# Mutations at the interface of a nanobody with a Streptomyces ester cyclase

The starting design was a nanobody (VHH) modelled with all three CDR loops against an ester cyclase from Streptomyces. All structures and binding effects described here were computed, not measured.

Target sequence: MSEQNVERNKRNFRRLQQEVIVGGDTSLVPELMGPQLRILRGGDDSFLLLGGRKVPEGRVITREQFIEMYRATVGAPAVHRRTIKEMHGEDDLVWARWTIEEEHDSDRYGVPPTGRILTIDEVAMVRFDDQGRMIEGWFMRDPVEILDQIGARVTVDPASAE

Starting nanobody: QVQLVESGGGLVQPGGRLRLSCAASGFTFSRYVMQWYRQSPGTERELVAAITSRNGLTDYGDSVKGRFTISRDNAKTTVYLEMNSLKPEDTATYYCSAFLYDVEYWGRGTQVTVSS

Folding the sequences together gives this model.
């Protein structure tokens, strides 16, 4: 029974990645996502804001807002591919890592679109409810690899550290 | 440089009203889902209201539904929160937030205090 739930959760994570996020089939979202999804980001939050402030509680998005966000971008980016490299589950959790290939077609960290094809590594731990719907995810990327590919630079200056 | 600047907070009596504004710059505002969050000392930050980028679809936290209204003006790159029938429980720091896929931005917050 719990093995069947783990295999269902892994399958539903793959469907969310491939059919919804890549494929744009938002009609699947009610089956794959809970009424709300809590999105947590790993890593140094200060990088995302470059001197701003971020709160570690994460972001909450409703199922309807998720649908509208992806529906509004049908066919964009023109290049978008996700390849799951590893996926394991236990209880209500799925751990996965994957690569993303996508065109930089929108602003990222204040950098206007460049049209370059980005290669991005991502890892997540995602939690599912009793019906196999995603309700929380902890996601981590390396923002430096993204910034480097879009032509933005990160400088380390030990002399200015206090 | 990306900025989200909240304004319009202050002290108000119970039953009063306030209008918060969040002026945005440094990103393509019209593509982002805009949100208001709030946090009282010792609590987690909670979603208050959200509005989508294109069709203006809104959503609200249960405790503010029917009293608060979110709106946006894409030409002015500004999001608003109209707060009516304010209660002491609405006392918090209110934060503007922008979200698109894996990108998120946060403002510094504006204080709202509801007391007599």

Residues are numbered sequentially along each chain, not by an antibody scheme. In the binder's CDR3, F99 lay against target I39, R59, I61 and M69, and Y101 against target M69, Y70 and T73, while binder D102 and E104 formed salt bridges with target arginines. CDR2 met the target helix carrying Q65, E68 and A72. In CDR1, Y32 hydrogen-bonded to D107 in a target loop.

## G26→T, S53→P, Y101→W and E104→D

Computed binding went up with G26→T, S53→P, Y101→W and E104→D, and this mutant became the current lead. Two previously unengaged binder positions found partners: T26 hydrogen-bonded to target D107, and P53 rested on target M69 and A72. Binder W101 exchanged contact with target T73 for F66, while the shorter D104 kept the salt bridge to target R59 but not R41. The gain could not be assigned to one mutation from this mutant alone.

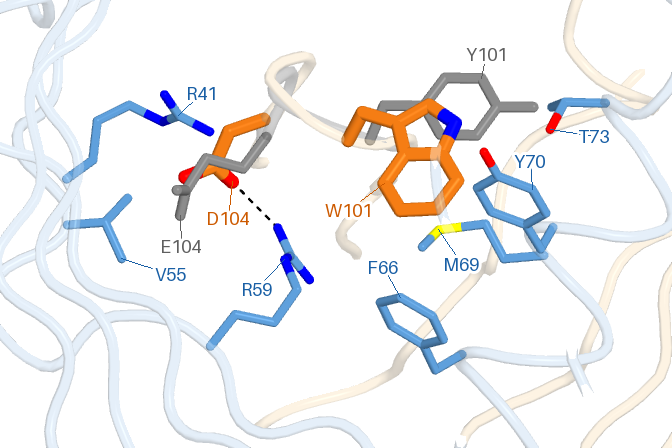
Y101→W and E104→D, with old side chains in gray, new ones in orange, and target residues including R41, R59, F66 and M69 in blue. These views use one predicted model apiece and draw its polar contacts as dashes; the description keeps to bonds found in a majority of the models.

## L100→V

L100→V in CDR3 left computed binding about the same, and the current lead was kept. Leucine had rested against target M69 and T73, which the shorter valine only grazed. That packing apparently contributed little.

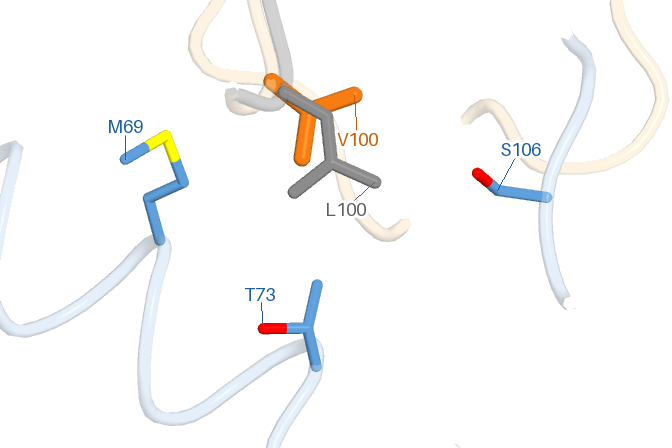
L100→V beside target M69, T73 and S106.

## T28→R and F99→R

Together, T28→R and F99→R sent computed binding sharply down. Binder T28 had hydrogen-bonded to the side chain and backbone of target D107, and F99 had occupied a largely hydrophobic patch. The mutant could not be placed reliably on the target. An arginine at 99 might have been repelled by target R59, but either mutation could have been responsible.

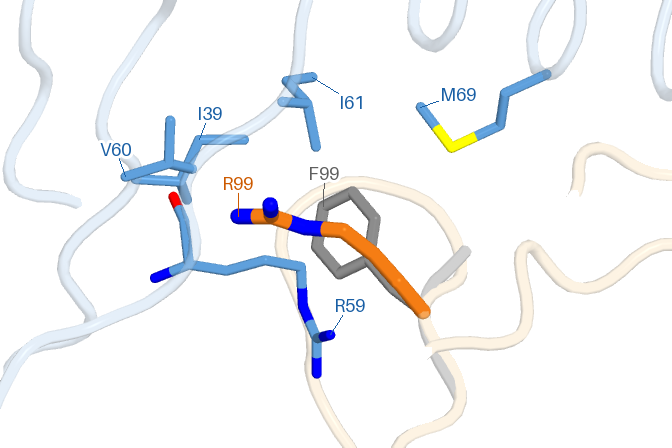
F99→R, superimposed on the earlier pose, with target I39, R59, I61 and M69.

## F99→Q

Computed binding also fell steeply with F99→Q alone, and no dependable binding mode emerged. Since glutamine is neutral, added charge was not needed for such a loss. Its polar amide probably could not replace an aromatic ring against target I39, I61 and M69.

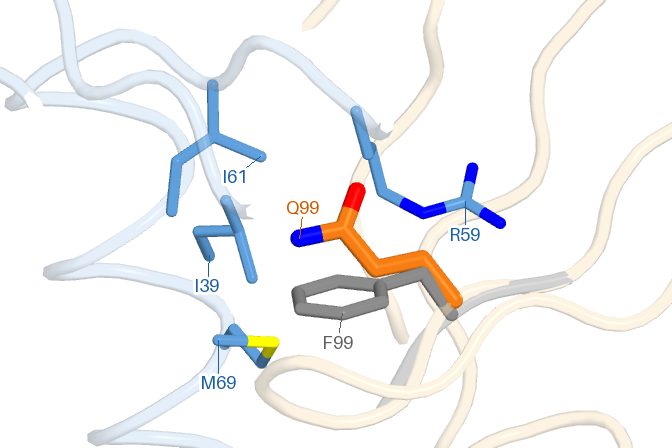
F99→Q, overlaid on the earlier pose, with target I39, R59, I61 and M69.

## F99→E

F99→E drove computed binding far down and left the pose uncertain. Glutamate could in principle have paired with target R59, but burying a carboxylate among nonpolar side chains is costly. Positive, neutral and negative replacements had all fared badly, suggesting that the patch needed hydrophobic packing.

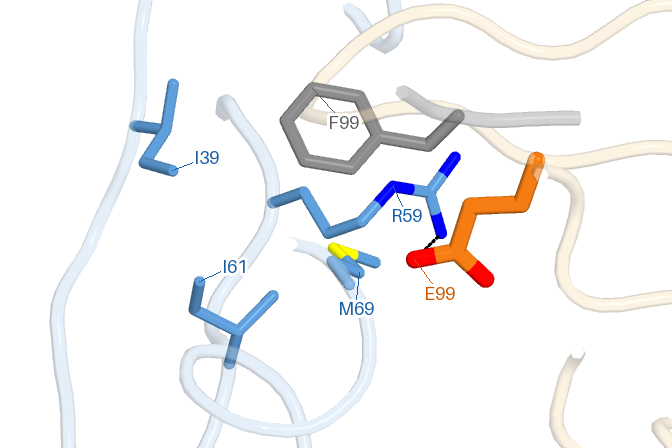
F99→E among target I39, R59, I61 and M69.

## F27→H and D59→S

With F27→H and D59→S, computed binding went down. In CDR1, H27 touched target P112 and P113 but lost phenylalanine's packing and backbone hydrogen bond with target D107. In CDR2, S59 gained a hydrogen bond to target Q65. The weaker hold on the target loop was a plausible cause, although the mutations were not separated.

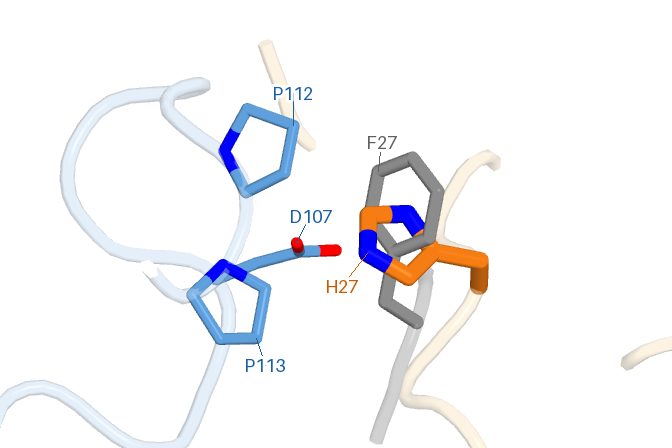
F27→H near target D107, P112 and P113.

## F27→P, R31→H, L100→F and D104→N

A large drop in computed binding followed F27→P, R31→H, L100→F and D104→N. No trustworthy pose was available to show why. Proline lacks a backbone NH and may have disrupted the bond from binder position 27 to target D107. The mutant also gave up the charges that had paired binder R31 with target D105, and binder D104 with target R59.

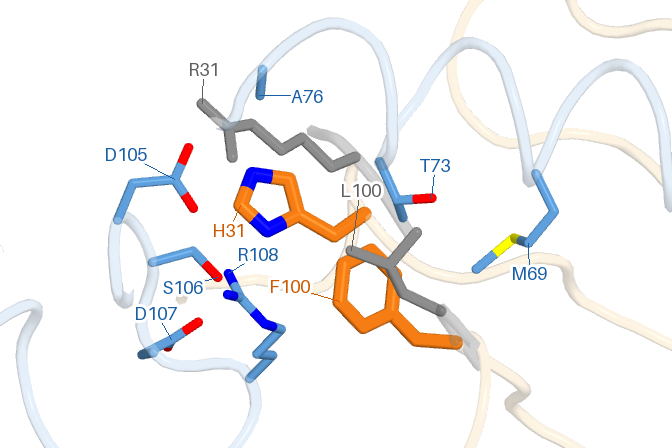
R31→H and L100→F with target residues including M69, T73 and D105.

## R31→Q

R31→Q raised computed binding and was carried into the current lead. This CDR1 residue lost its salt bridge to target D105 but still hydrogen-bonded to that residue's backbone. It added a bond to the backbone of target A72 and packed against target A72, T73 and S106. The shorter, neutral amide seemed to fit better between the target's helix and loop.

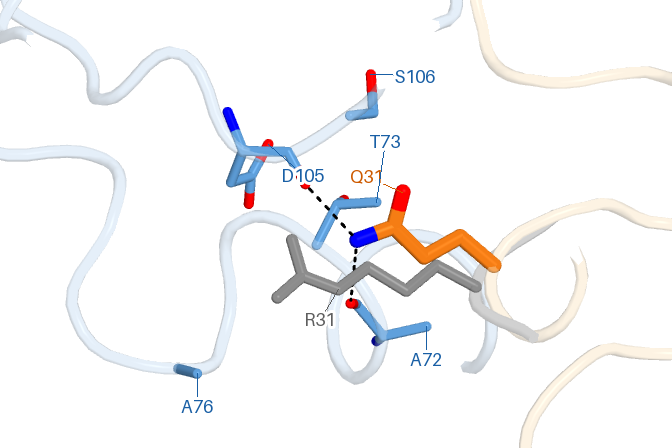
R31→Q with target A72, T73, D105 and S106.

## P53→S

The reversion P53→S lowered computed binding. Proline in CDR2 had lain against target E68, M69 and A72, whereas serine scarcely reached A72, and binder Q31 lost packing too. This isolated a benefit of proline, probably from its nonpolar ring and its restraint of the loop.

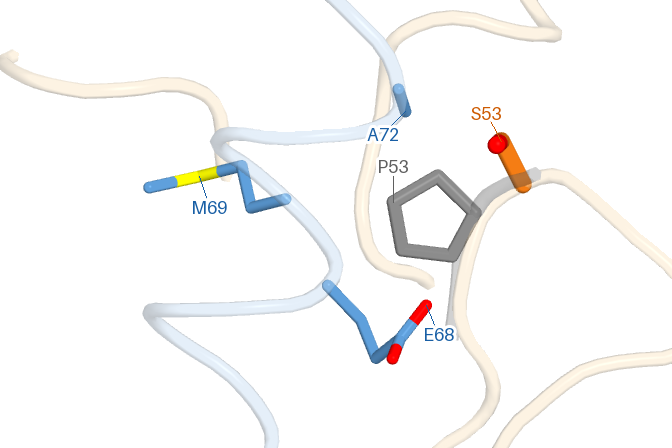
P53→S facing target E68, M69 and A72.

## F27→K

Computed binding went down with F27→K. The binder's backbone still hydrogen-bonded to target D107, but packing against target D107 and P112 disappeared. As the histidine mutant had also suggested, this loop appeared to prefer a large nonpolar ring to a polar side chain.

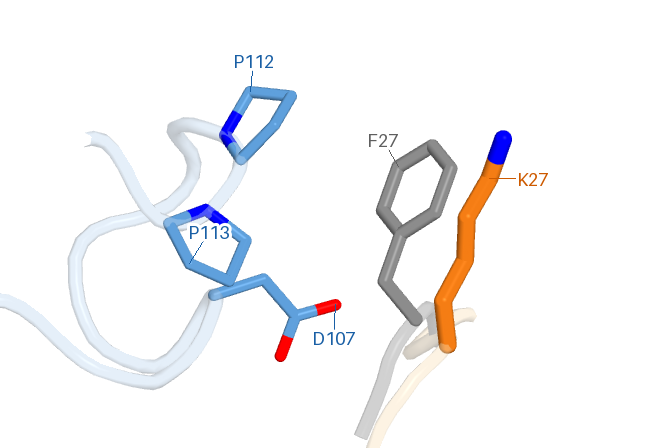
F27→K beside target D107, P112 and P113.

## Y32→T and P53→T

Pairing Y32→T with P53→T reduced computed binding. Binder Y32 had hydrogen-bonded to target D107 and the backbone of target R108, and binder P53 had touched the helix. Neither threonine held a lasting contact. Threonine was probably too short at 32, though losing the proline may by itself have explained the decline.

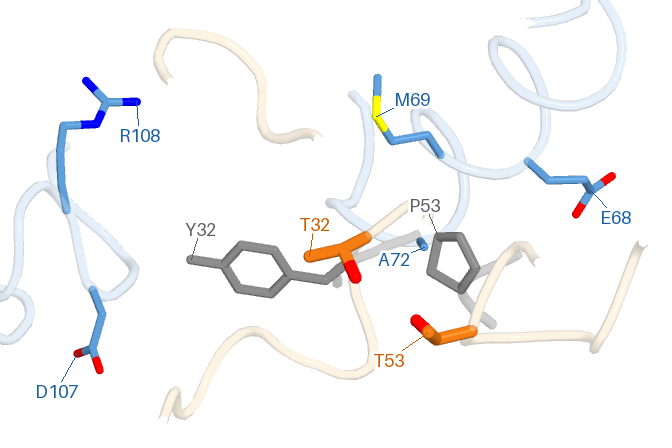
Y32→T and P53→T with target E68, M69, A72, D107 and R108.

## T28→A, N55→Q, F99→Y and L100→F

The mutant carrying T28→A, N55→Q, F99→Y and L100→F showed much lower computed binding, and its placement was unresolved. Alanine removed the hydroxyl facing target D107, and glutamine lengthened a side chain that had bonded to target E68. The two larger CDR3 residues may have crowded the interface, but no single mutation could be blamed.

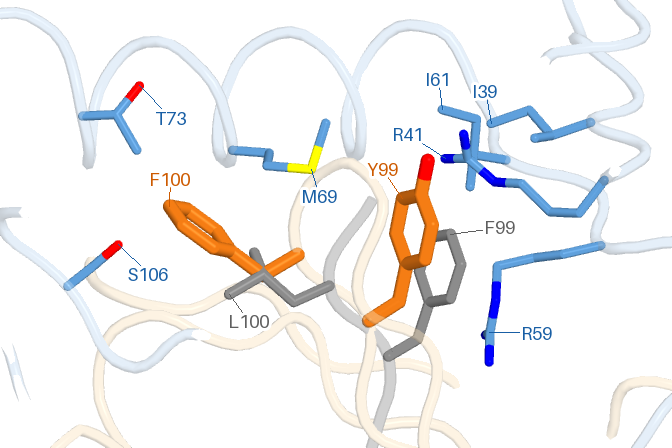
F99→Y and L100→F near target I39, R59, I61, M69 and T73.

## Q31→G and R54→G

Computed binding declined after Q31→G and R54→G. Binder G31 only brushed the target helix and lacked glutamine's hydrogen bonds. Binder G54 lost arginine's salt bridge to target E68 and its packing against target R71. Lost contacts and more flexible loops could both have contributed.

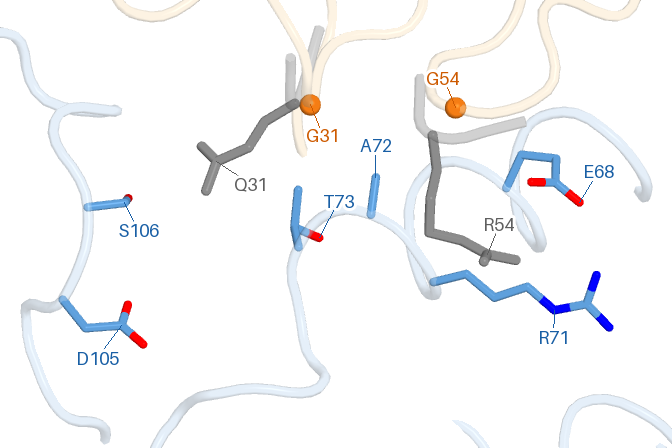
Q31→G and R54→G with target E68, R71, A72 and D105.

## R54→F

With R54→F, computed binding went up, making this mutant the current lead. Arginine had paired with target E68 but also sat near the like charge of target R71. Phenylalanine spread across target E68, R71 and A72, and its backbone hydrogen-bonded to E68. Binder T52, N55 and L57 also gained contacts with that glutamate. Covering the helix without charge repulsion apparently outweighed the lost salt bridge.

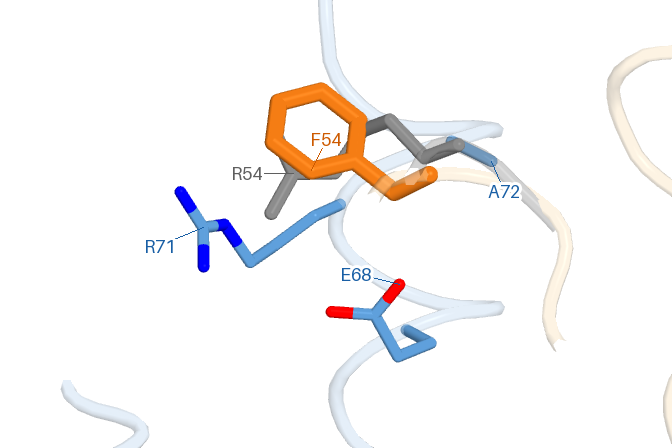
R54→F against target E68, R71 and A72.

## G56→T

G56→T brought computed binding down. Both residues merely skimmed target E68, so direct contacts did not explain the result. Nearby, however, binder P53 and F54 lost some packing on the helix. Glycine may have allowed a CDR2 turn that the branched threonine strained.

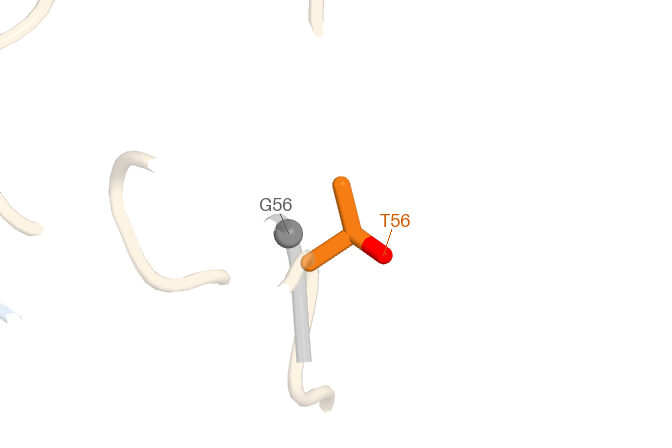
G56→T, with no target residue near enough to be drawn.

## T26→K

Computed binding dropped sharply with T26→K. Threonine's hydrogen bond to target D107 vanished, and lysine found no stable partner despite its complementary charge. Binder F27 and T28 also lost contacts with the same target loop, suggesting that the long side chain unsettled this stretch of CDR1.

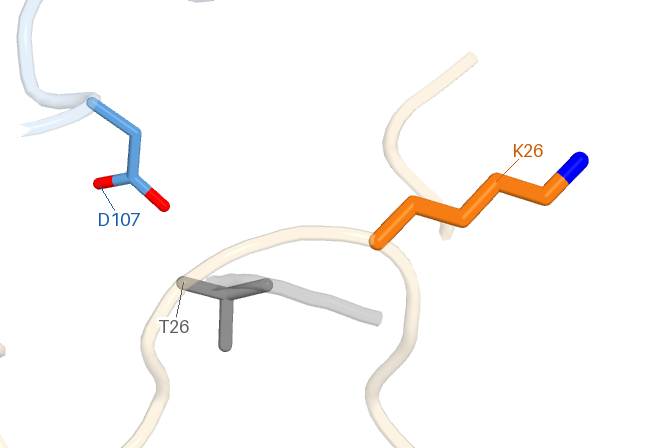
T26→K and target D107.

## S30→R and V33→L

S30→R and V33→L together moved computed binding up, and both were kept. Binder L33 retained valine's contact with target M69 and extended to target Q65, while binder R30, like the serine, hardly met target A72. Elsewhere, binder D102 gained a hydrogen bond to target Y109 and lost a salt bridge to target R41. Leucine's reach was the more visible explanation, but neither mutation was tested alone.

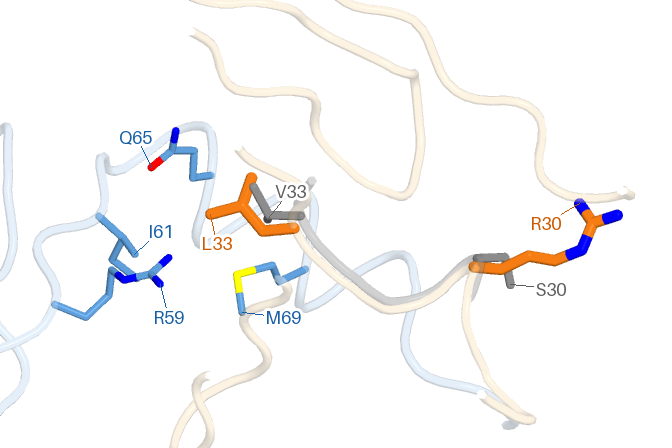
S30→R and V33→L with target R59, I61, Q65 and M69.

## The final design and what the predictions favored

This last mutant was the best overall, with computed binding far above the start and a confidently predicted interface. It carried G26→T, S30→R, R31→Q, V33→L, S53→P, R54→F, Y101→W and E104→D.

Final nanobody: QVQLVESGGGLVQPGGRLRLSCAASTFTFRQYLMQWYRQSPGTERELVAAITPFNGLTDYGDSVKGRFTISRDNAKTTVYLEMNSLKPEDTATYYCSAFLWDVDYWGRGTQVTVSS

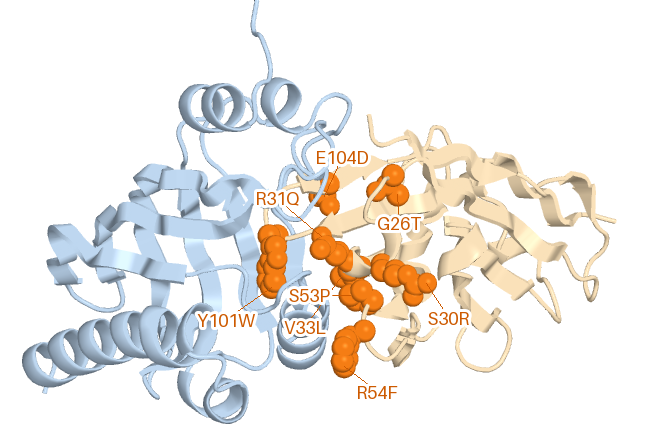
The final complex, with the target in pale blue, the binder in pale orange and side chains that differ from the start as orange spheres.

The predictions favored a hydrophobic center, with binder F99 against target I39, I61 and M69, flanked by binder L33 and W101. At its edge, binder D102 and D104 paired with target R108 and R59. Of these binder residues, only F99 was tested alone.

Against the target loop from D105 to P113, they favored small hydroxyl side chains at binder positions 26 and 28, aromatic rings at 27 and 32, and a neutral amide at 31, though the evidence for 28 and 32 came from combined mutants. Along the target helix, they favored proline at binder position 53, phenylalanine at 54 and glycine at 56.

The predictions argued against polar or charged side chains at binder positions 27 and 99, lysine at 26, serine at 53 and threonine at 56. A nearby opposite charge was an unreliable guide: at both 31 and 54, computed binding went up when a salt-bridged arginine gave way to a neutral side chain that packed more broadly.